Interviewer: The target is a DinB family protein from Actinomycetes: MARGERLAEQLDWYWRKNLRPRLEGLTDEEYFWEPVRDCWSIRPRGTSVAPMSEGSGEWTMDSASPAPVPAPVTTIAWRLAHIIVSCLGYRVAWHFGGQDVDSQTFAYVGPERFPMESIVLHVNRELIHHGAEISLLRDLYHWQDGAVPRRM

The starting minibinder is: MKKDDDDQYLSKYFKLIFDIIRDLLEFIAENQPTAFRAILELMRAMLKKGDSRKPKNPSFRRFRRRLRKLLDEFEDEE

Predicted starting complex, target first:
């Protein structure tokens, strides 16, 4: 198997065998569950708990610039939006389309250029990282404070 | 042969990313509609032409065009 195919297969395997099945049965209560006070979420306009909010509609996404240290705890809603918009959407739409380079050789992240394989690996890591956080949030939800885990 | 494999690899990778995004959007639209509109809006803002960074590779322009079309389809389903 060619090396490029192995990189794509890592993402495909993780998606099909791990993350996508873990989303089954996700309810609105879980989607918006806040394990700690002031965690970041997607919220009605004017109710953000973060320094900034993104979006011009009736619902906005909590944010900050620069990113806080330590990173905030978030709802599953926030993590899914982040995966869709930033990790997958922005990375592919903007970083792989860097200036005048062969699509197999380099991509740009701001002013720096990186080997294309490094950017593909980065996108794969982002999905795996945030996907694992979603999985953990679901586990914590089902085992929280005095609740009996709801195993199917 | 090697160059063809590399071109096919990135094309396959972009299609996989697009399919994952579509699956997630369909899932959220069906199961958690309350925040779904926020995601559509953020995706449109991310794709806005006001950003001067223009991809030269046609595959990236196609990817962005496909995303815009996908978002339009969700808007039309009201």
């Amino acid at each position: 198997m060619a090396r490029g195919e192995r990189l794509a297969e890592q993402l495909d395997w993780y998606w099909r065998k791990n993350l996508r099945p873990r989303l089954e049965g996700l309810t609105d209560e879980e989607y918006f569950w806040e394990p700690v006070r002031d965690c970041w979420s997607i919220r009605p306009r004017g109710t953000s708990v973060a320094p900034m909010s993104e979006g011009s509609g009736e619902w906005t996404m909590d944010s900050a610039s620069p990113a806080p240290v330590p990173a905030p705890v978030t709802t599953i809603a926030w993590r899914l939006a982040h995966i869709i918009v930033s990790c997958l959407g922005y990375r592919v739409a903007w970083h792989f389309g860097g200036q005048d380079v062969d699509s197999q050789t380099f991509a740009y992240v701001g002013p720096e250029r990186f080997p294309m394989e490094s950017i593909v690996l980065h996108v794969n890591r982002e999905l795996i990282h945030h996907g694992a956080e979603i999985s953990l949030l679901r586990d914590l939800y089902h085992w929280q404070d005095g609740a009996v885990p709801r195993r199917m | 042969m090697k160059k063809d494999d590399d071109d096919q690899y990135l094309s396959k990778y972009f299609k996989l990313i697009f399919d994952i995004i579509r699956d997630l959007l369909e899932f959220i639209a069906e199961n958690q509609p309350t925040a779904f509109r926020a995601i559509l809006e953020l995706m449109r803002a991310m794709l806005k032409k006001g950003d001067s960074r223009k991809p030269k590779n046609p595959s990236f322009r196609r990817f962005r065009r496909r995303l815009r079309k996908l978002l339009d389809e969700f808007e039309d389903e009201e």

Designer: Every structure and binding outcome here is computed, not measured.

Interviewer: The first step edits the binder with K3R in helix 1 and R64E in helix 3. K3 grazes target Q104, and R64 rests against target A93 and W94. How would you describe the outcome?

Designer: Predicted binding is impaired, so the starting design remains the current lead. R3 gains a salt bridge to target D102 and a hydrogen bond to Q104, but E64 loses touch with the target. That loss may outweigh the new polar contacts.

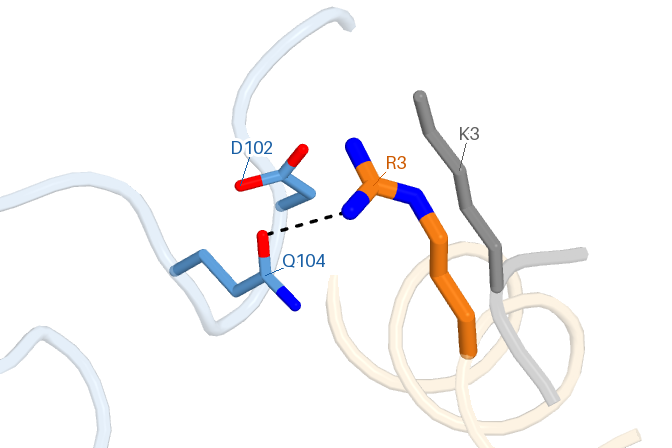
K3R beside target D102 and Q104, with old side chains gray, new ones orange and target residues blue throughout the close-ups. The close-ups each come from a single predicted structure, whose polar contacts are dashed; only those that persist from model to model count as bonds in the text.

Interviewer: Next come M46F in helix 2, with F60I and F63V in helix 3. M46 touches target V85, G89, Y90 and W94, F60 touches F96 and G97, and F63 touches V92 and A93. Is this an upgrade?

Designer: No, it's a predicted downgrade. F46 keeps only target V85, V63 keeps only V92, and I60 makes glancing contact. A rigid ring replacing flexible methionine, alongside two smaller side chains, probably covers this surface less well.

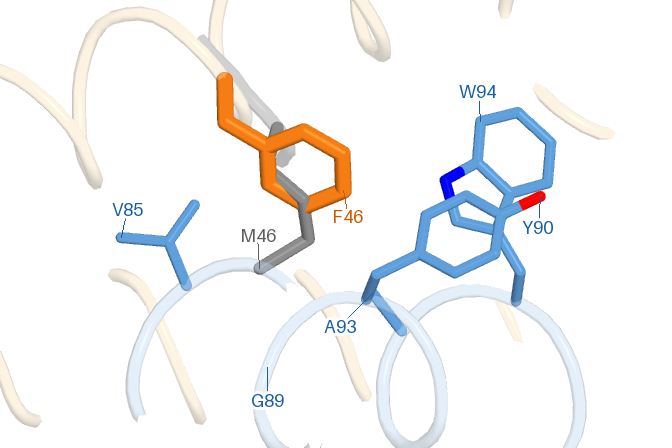
M46F with target V85, G89, Y90, A93 and W94.

Interviewer: Now K3R, Y13Q and E41R. Y13, in helix 1, sits among target A8, L11, F96 and V120, hydrogen bonding to N124 and the V120 backbone. K3 skims Q104, and E41, in helix 2, skims G57 and W59. Does affinity drop?

Designer: Yes, predicted affinity falls sharply. Q13 bonds to the target's L7 backbone but loses L11, F96 and both original hydrogen bonds. R41 meets W59, and R3 is unengaged. I suspect glutamine cannot replace a ring that both fills space and positions a hydroxyl.

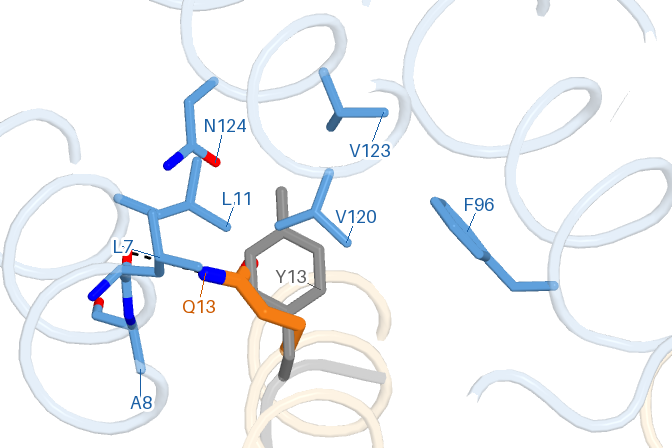
Y13Q with target L7, A8, L11, F96, V120 and N124.

Interviewer: What about S11D and L42E? S11, in helix 1, has no lasting partner, while L42, in helix 2, touches target M61 and V85.

Designer: Predicted binding improves, and both edits enter the current lead. E42 keeps target V85, reaches G55 and hydrogen bonds to the S56 backbone, while D11 stays unengaged. Glutamate plausibly suits this boundary, offering a carbon stem to the valine and a polar tip to the loop, though neither edit is tested alone.

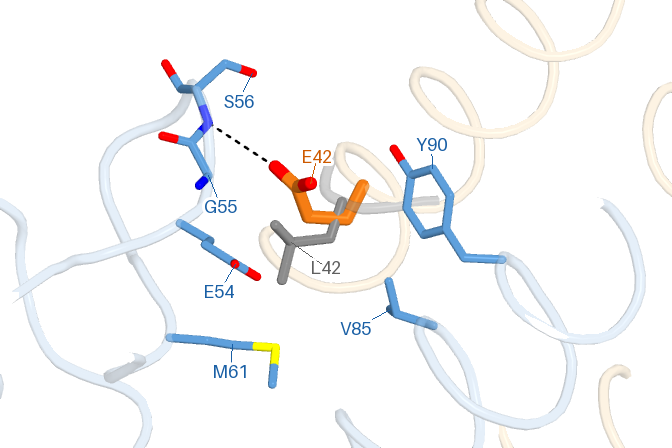
L42E with target G55, S56, M61 and V85.

Interviewer: Take I17V and N31D in helix 1, with R53Q in helix 2. I17 touches target L88, N31 brushes D28, and R53 lies against W94, bonding to the A93 and W94 backbone. Do these beat the current lead?

Designer: No, they're a downgrade in the predictions. V17 keeps target L88 and D31 stays marginal, but Q53 loses both hydrogen bonds. Arginine's reach probably helps it find those backbone carbonyls.

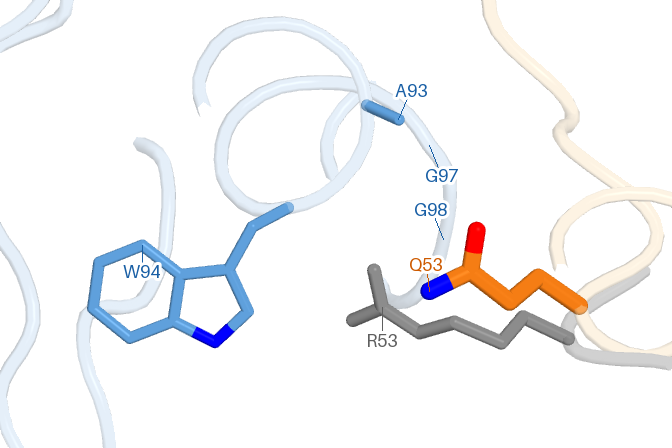
R53Q with target A93, W94, G97 and G98.

Interviewer: Then E41D, with S59R and F63I in helix 3. E41 now bonds to the target's G57 backbone, S59 has no partner, and F63 grazes L88 and V92. Is affinity reduced?

Designer: Yes, modelled affinity decreases greatly. I63 meets target V92 and R59 hardly engages. The shorter D41 loses its bond, and neighboring E42 lets go of target G55 and S56. Loosening that whole loop contact may be the cost.

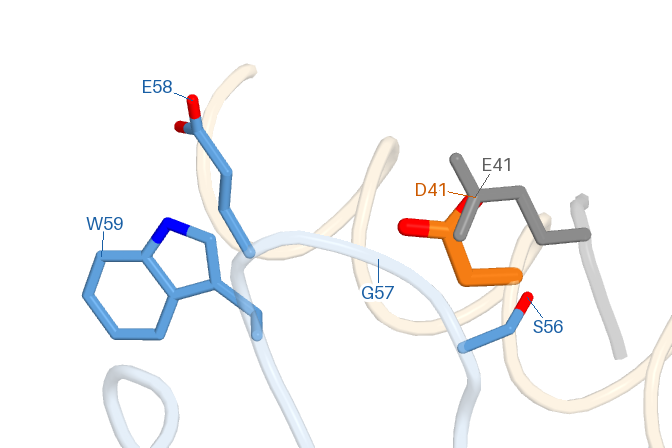
E41D with target S56, G57, E58 and W59.

Interviewer: Consider D7S and D23Q in helix 1, plus N57W in a loop. D7 skims target Q104, D23 touches W15 and forms a salt bridge with R20, and N57 pairs backbones with V101. What happens?

Designer: Computed binding is impaired. S7 is unengaged, neutral Q23 keeps target W15 without the bridge, and W57 trades V101 for F96 and M116. Binder R53 also loses its backbone bonds. The added hydrophobic contact apparently doesn't repay these polar losses.

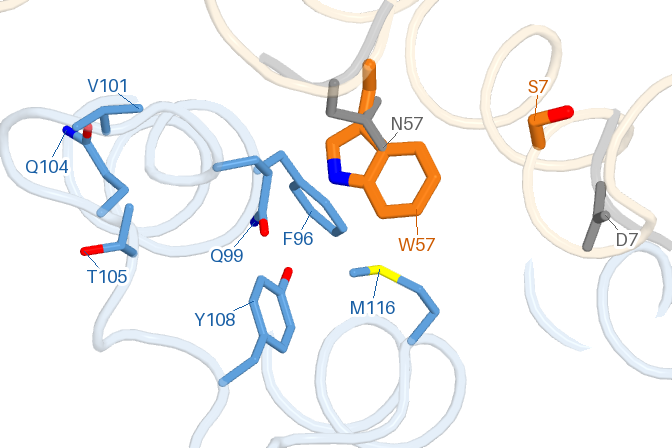
N57W and D7S with target F96, V101, Q104 and M116.

Interviewer: Are D23L and A35K an upgrade? D23 holds target W15 and R20, and A35, in helix 2, touches Y31.

Designer: No, the prediction is a downgrade. L23 retains target W15 but cannot pair with R20, and K35 moves to F32 and W59. Losing the charge pair again looks costly, though the lysine may contribute.

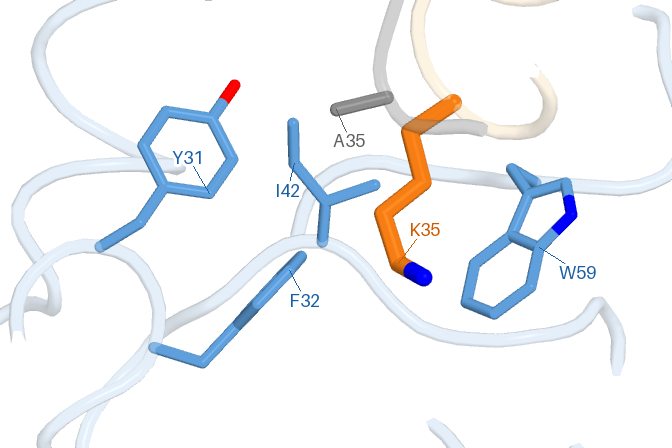
A35K with target Y31, F32, I42 and W59.

Interviewer: Next are L10S, I39W and M46F. L10, in helix 1, touches target M116. In helix 2, I39 touches A81 and I84, and M46 touches G89 and Y90, with a backbone bond to Y90. Does affinity suffer?

Designer: Yes, predicted affinity drops steeply. S10 loses target M116, although W39 adds I42, L80 and V85, and F46 adds A93 while losing the bond. Binder R53 loses its bonds too. The bulky rings may displace helix 2, so broader contact needn't mean better fit.

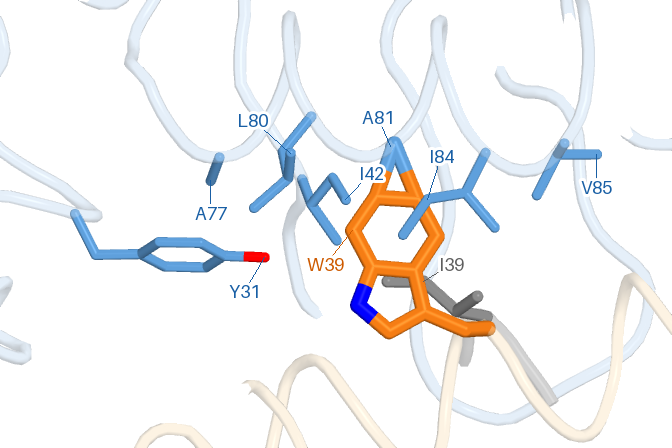
I39W with target I42, L80, A81, I84 and V85.

Interviewer: How do D7Y, I20D and N57A fare? I20, in helix 1, nestles against target L11, W15 and L88. D7 brushes Q104, and N57 pairs with V101.

Designer: Predicted binding is badly impaired. Y7 and A57 both meet target Q104, while D20 loses the two leucines and approaches D12. A negative charge in a hydrophobic site, beside another negative charge, is the likely problem.

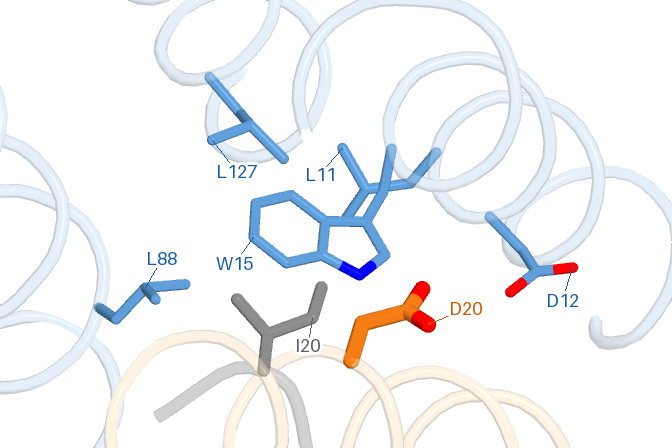
I20D with target L11, D12, W15 and L88.

Interviewer: Now I20Q, M46R and P55I. I20 occupies that same site, M46 lies on target G89 and Y90, and loop residue P55 touches G97. Is that an upgrade?

Designer: No, it's a modelled downgrade. Q20 keeps target L11 and W15 but loses L88, R46 forms a salt bridge with E54, and I55 keeps G97. Glutamine avoids aspartate's repulsion, yet probably suits the site less than isoleucine.

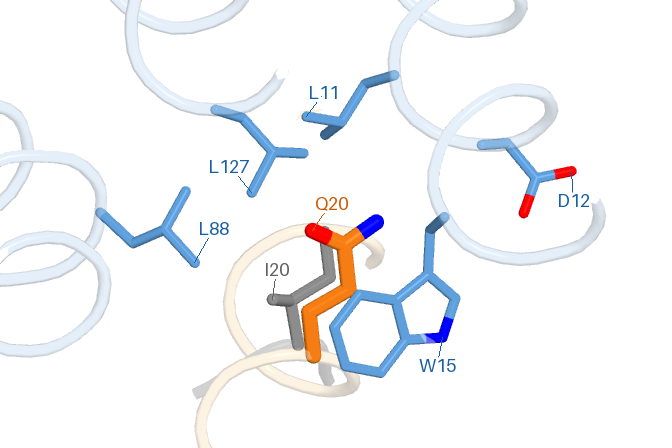
I20Q with target L11, D12, W15 and L88.

Interviewer: Do I20A, I28G and R53M lower affinity? I20 has its hydrophobic site, I28 in helix 1 grazes target Y31, L80 and I84, and R53 bonds to the A93 and W94 backbone.

Designer: Yes, computed affinity decreases a lot. A20 reaches only target W15, G28 reaches nothing, and M53 shifts to G97 and Q99. The smaller residues probably leave gaps, and glycine can also destabilize a helix.

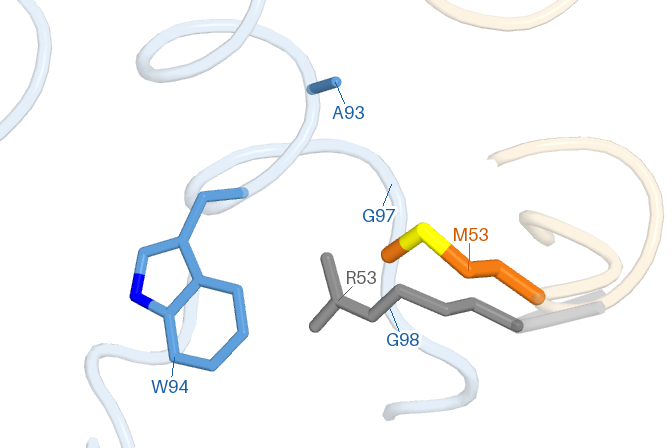
R53M with target A93, W94, G97 and G98.

Interviewer: Then L10H, A35V and K49E. L10 touches target M116, A35 touches Y31, and K49, in helix 2, skims Y90. What's the result?

Designer: Predicted binding improves, and all three join the current lead. H10 keeps target M116, V35 meets F32 and I42, and E49 remains peripheral. Binder N31 gains a hydrogen bond to target Y31. Valine may fill its hydrophobic corner better, but the credit can't be separated.

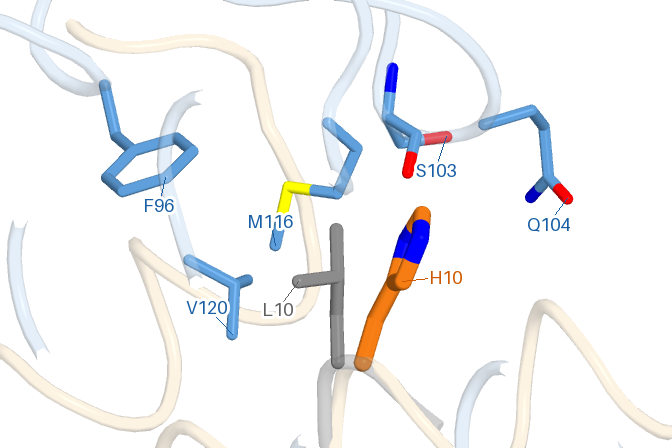
L10H with target F96, S103, Q104, M116 and V120.

Interviewer: Take K12P and L24M in helix 1, with T34K in helix 2. K12 has no stable partner, L24 touches target W15 and I84, and T34 touches W59. An upgrade?

Designer: No, a large predicted downgrade. P12 brushes target E5 and A8, M24 adds I83, and K34 keeps W59. However, the binder shifts, and its Y9 and H10 lose target G4 and M116. Proline lacks the backbone hydrogen a helix needs, so it may distort helix 1.

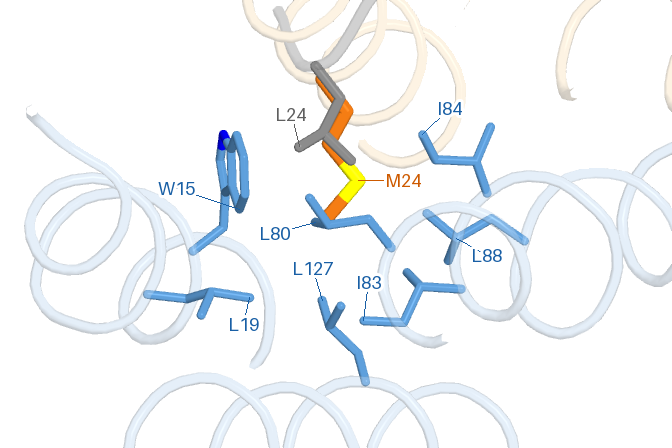
L24M with target W15, I83, I84 and L88.

Interviewer: Do P58S and F60Y, both in helix 3, cost affinity? P58 is clear of the target, while F60 covers target V92, A93, F96 and G97.

Designer: No, predicted affinity seems steady, and the current lead stays. S58 remains unengaged and Y60 covers the same residues. Keeping the aromatic ring probably preserves the fit.

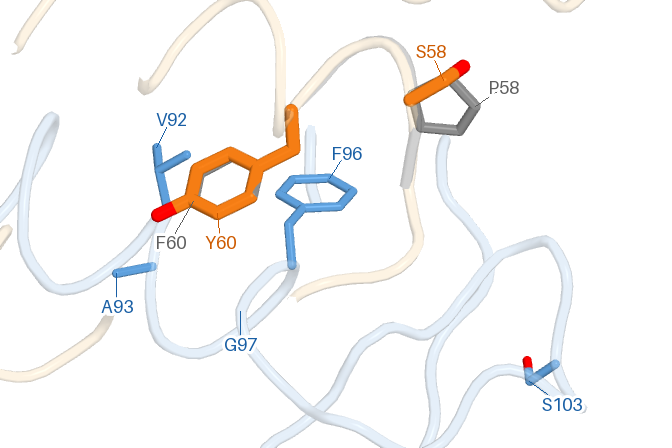
F60Y and P58S with target V92, A93, F96 and G97.

Interviewer: What about K12P and L24M without T34K? Again K12 is free, and L24 touches target W15 and I84.

Designer: Modelled binding is impaired, though less severely, suggesting T34K adds harm. P12 meets target E5 and M24 again adds I83. The binder still shifts, and its D23 loses the bridge to target R20. Proline remains my suspect, but methionine isn't ruled out.

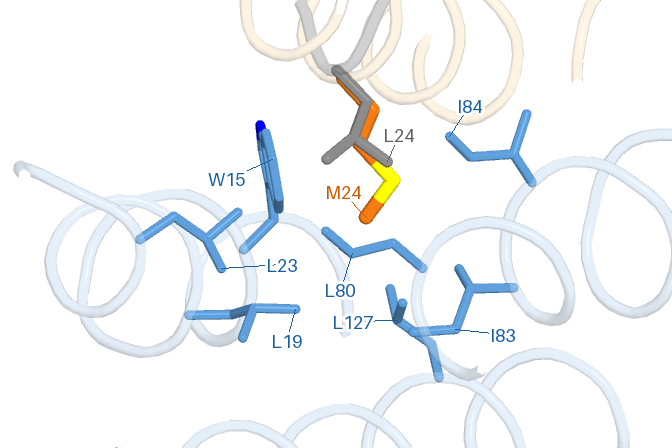
L24M with target W15, L23, L80, I83 and I84.

Interviewer: Are F27I and E41S an upgrade? F27, in helix 1, lies against target R20, L23 and L26, and E41 bonds to the G57 backbone.

Designer: No, they're a predicted sideways move and aren't kept. I27 only grazes target L23 and Y31, while S41 bonds to S56. The ring may be dispensable, or the new loop bond may compensate.

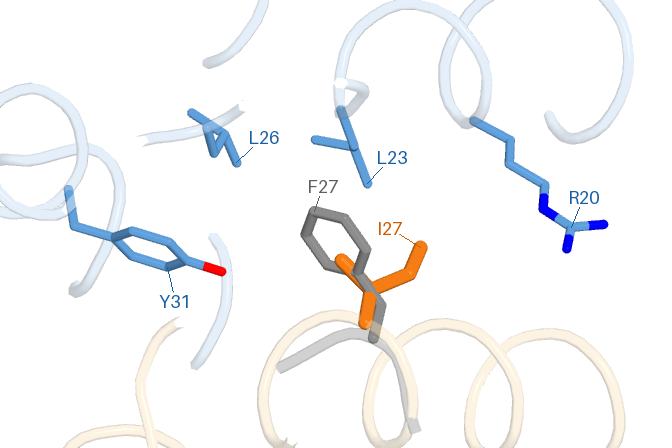
F27I with target R20, L23, L26 and Y31.

Interviewer: Now F14L, D23E and N31Q, all in helix 1. F14 touches target V92 and F96, D23 bridges to R20, and N31 bonds to Y31. Does affinity decline?

Designer: Yes, expected affinity falls markedly. L14 loses target F96, Q31 loses Y31, and E23 bonds to W15 instead of pairing with R20. Even conservative edits change reach and shape, which probably matters here.

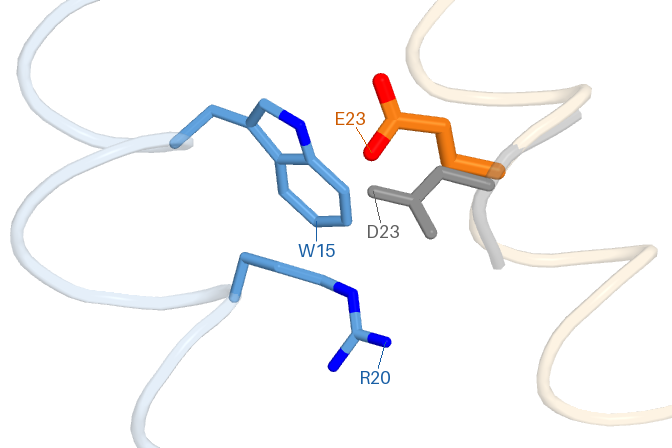
D23E with target W15 and R20.

Interviewer: And H10K with Y13I? H10 touches target M116, while Y13 contacts A8, L11 and V120, bonding to N124 and the V120 backbone. How does binding respond?

Designer: It's strongly impaired in the prediction. K10 keeps target M116, and I13 touches A8, M116 and V120 but loses L11 and both hydrogen bonds. Like glutamine, isoleucine seems unable to do both of tyrosine's jobs.

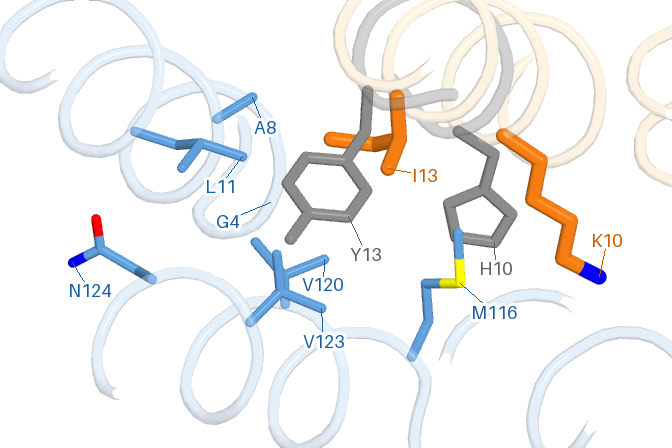
Y13I and H10K with target A8, L11, M116, V120 and N124.

Interviewer: Which design comes out best?

Designer: The one carrying L10H, S11D, A35V, L42E and K49E, which has a confidently modelled interface and better predicted binding than the start: MKKDDDDQYHDKYFKLIFDIIRDLLEFIAENQPTVFRAILEEMRAMLKEGDSRKPKNPSFRRFRRRLRKLLDEFEDEE

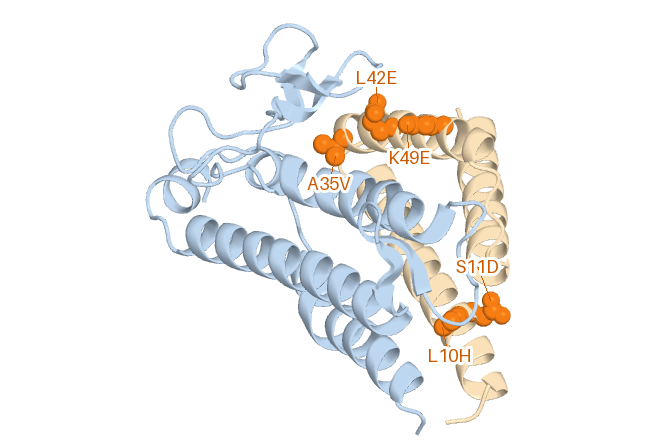
The final complex, with the target pale blue, the binder pale orange and side chains that differ from the start as orange spheres.

Interviewer: What does this target want from a binder?

Designer: The predictions favor a well-fitted hydrophobic face, though grouped edits make individual preferences inferences. In binder helix 1, that means tyrosine at 13 reaching target V120 and N124, phenylalanine at 14 against V92 and F96, and aliphatic residues at 17, 20 and 24 along L11, W15, I84 and L88. Helix 2 favors valine at 35, isoleucine at 39 and methionine at 46, and helix 3 favors phenylalanine or tyrosine at 60.

Around that face, they favor polar partners of the right length: binder D23 for target R20, N31 for Y31, E42 with glutamate or serine at 41 for the G55 to G57 loop, and R53 for the A93 and W94 backbone. They disfavor designs with proline inside helix 1, polar or small residues at 20, bulky rings at 39 or 46, or a replacement for Y13.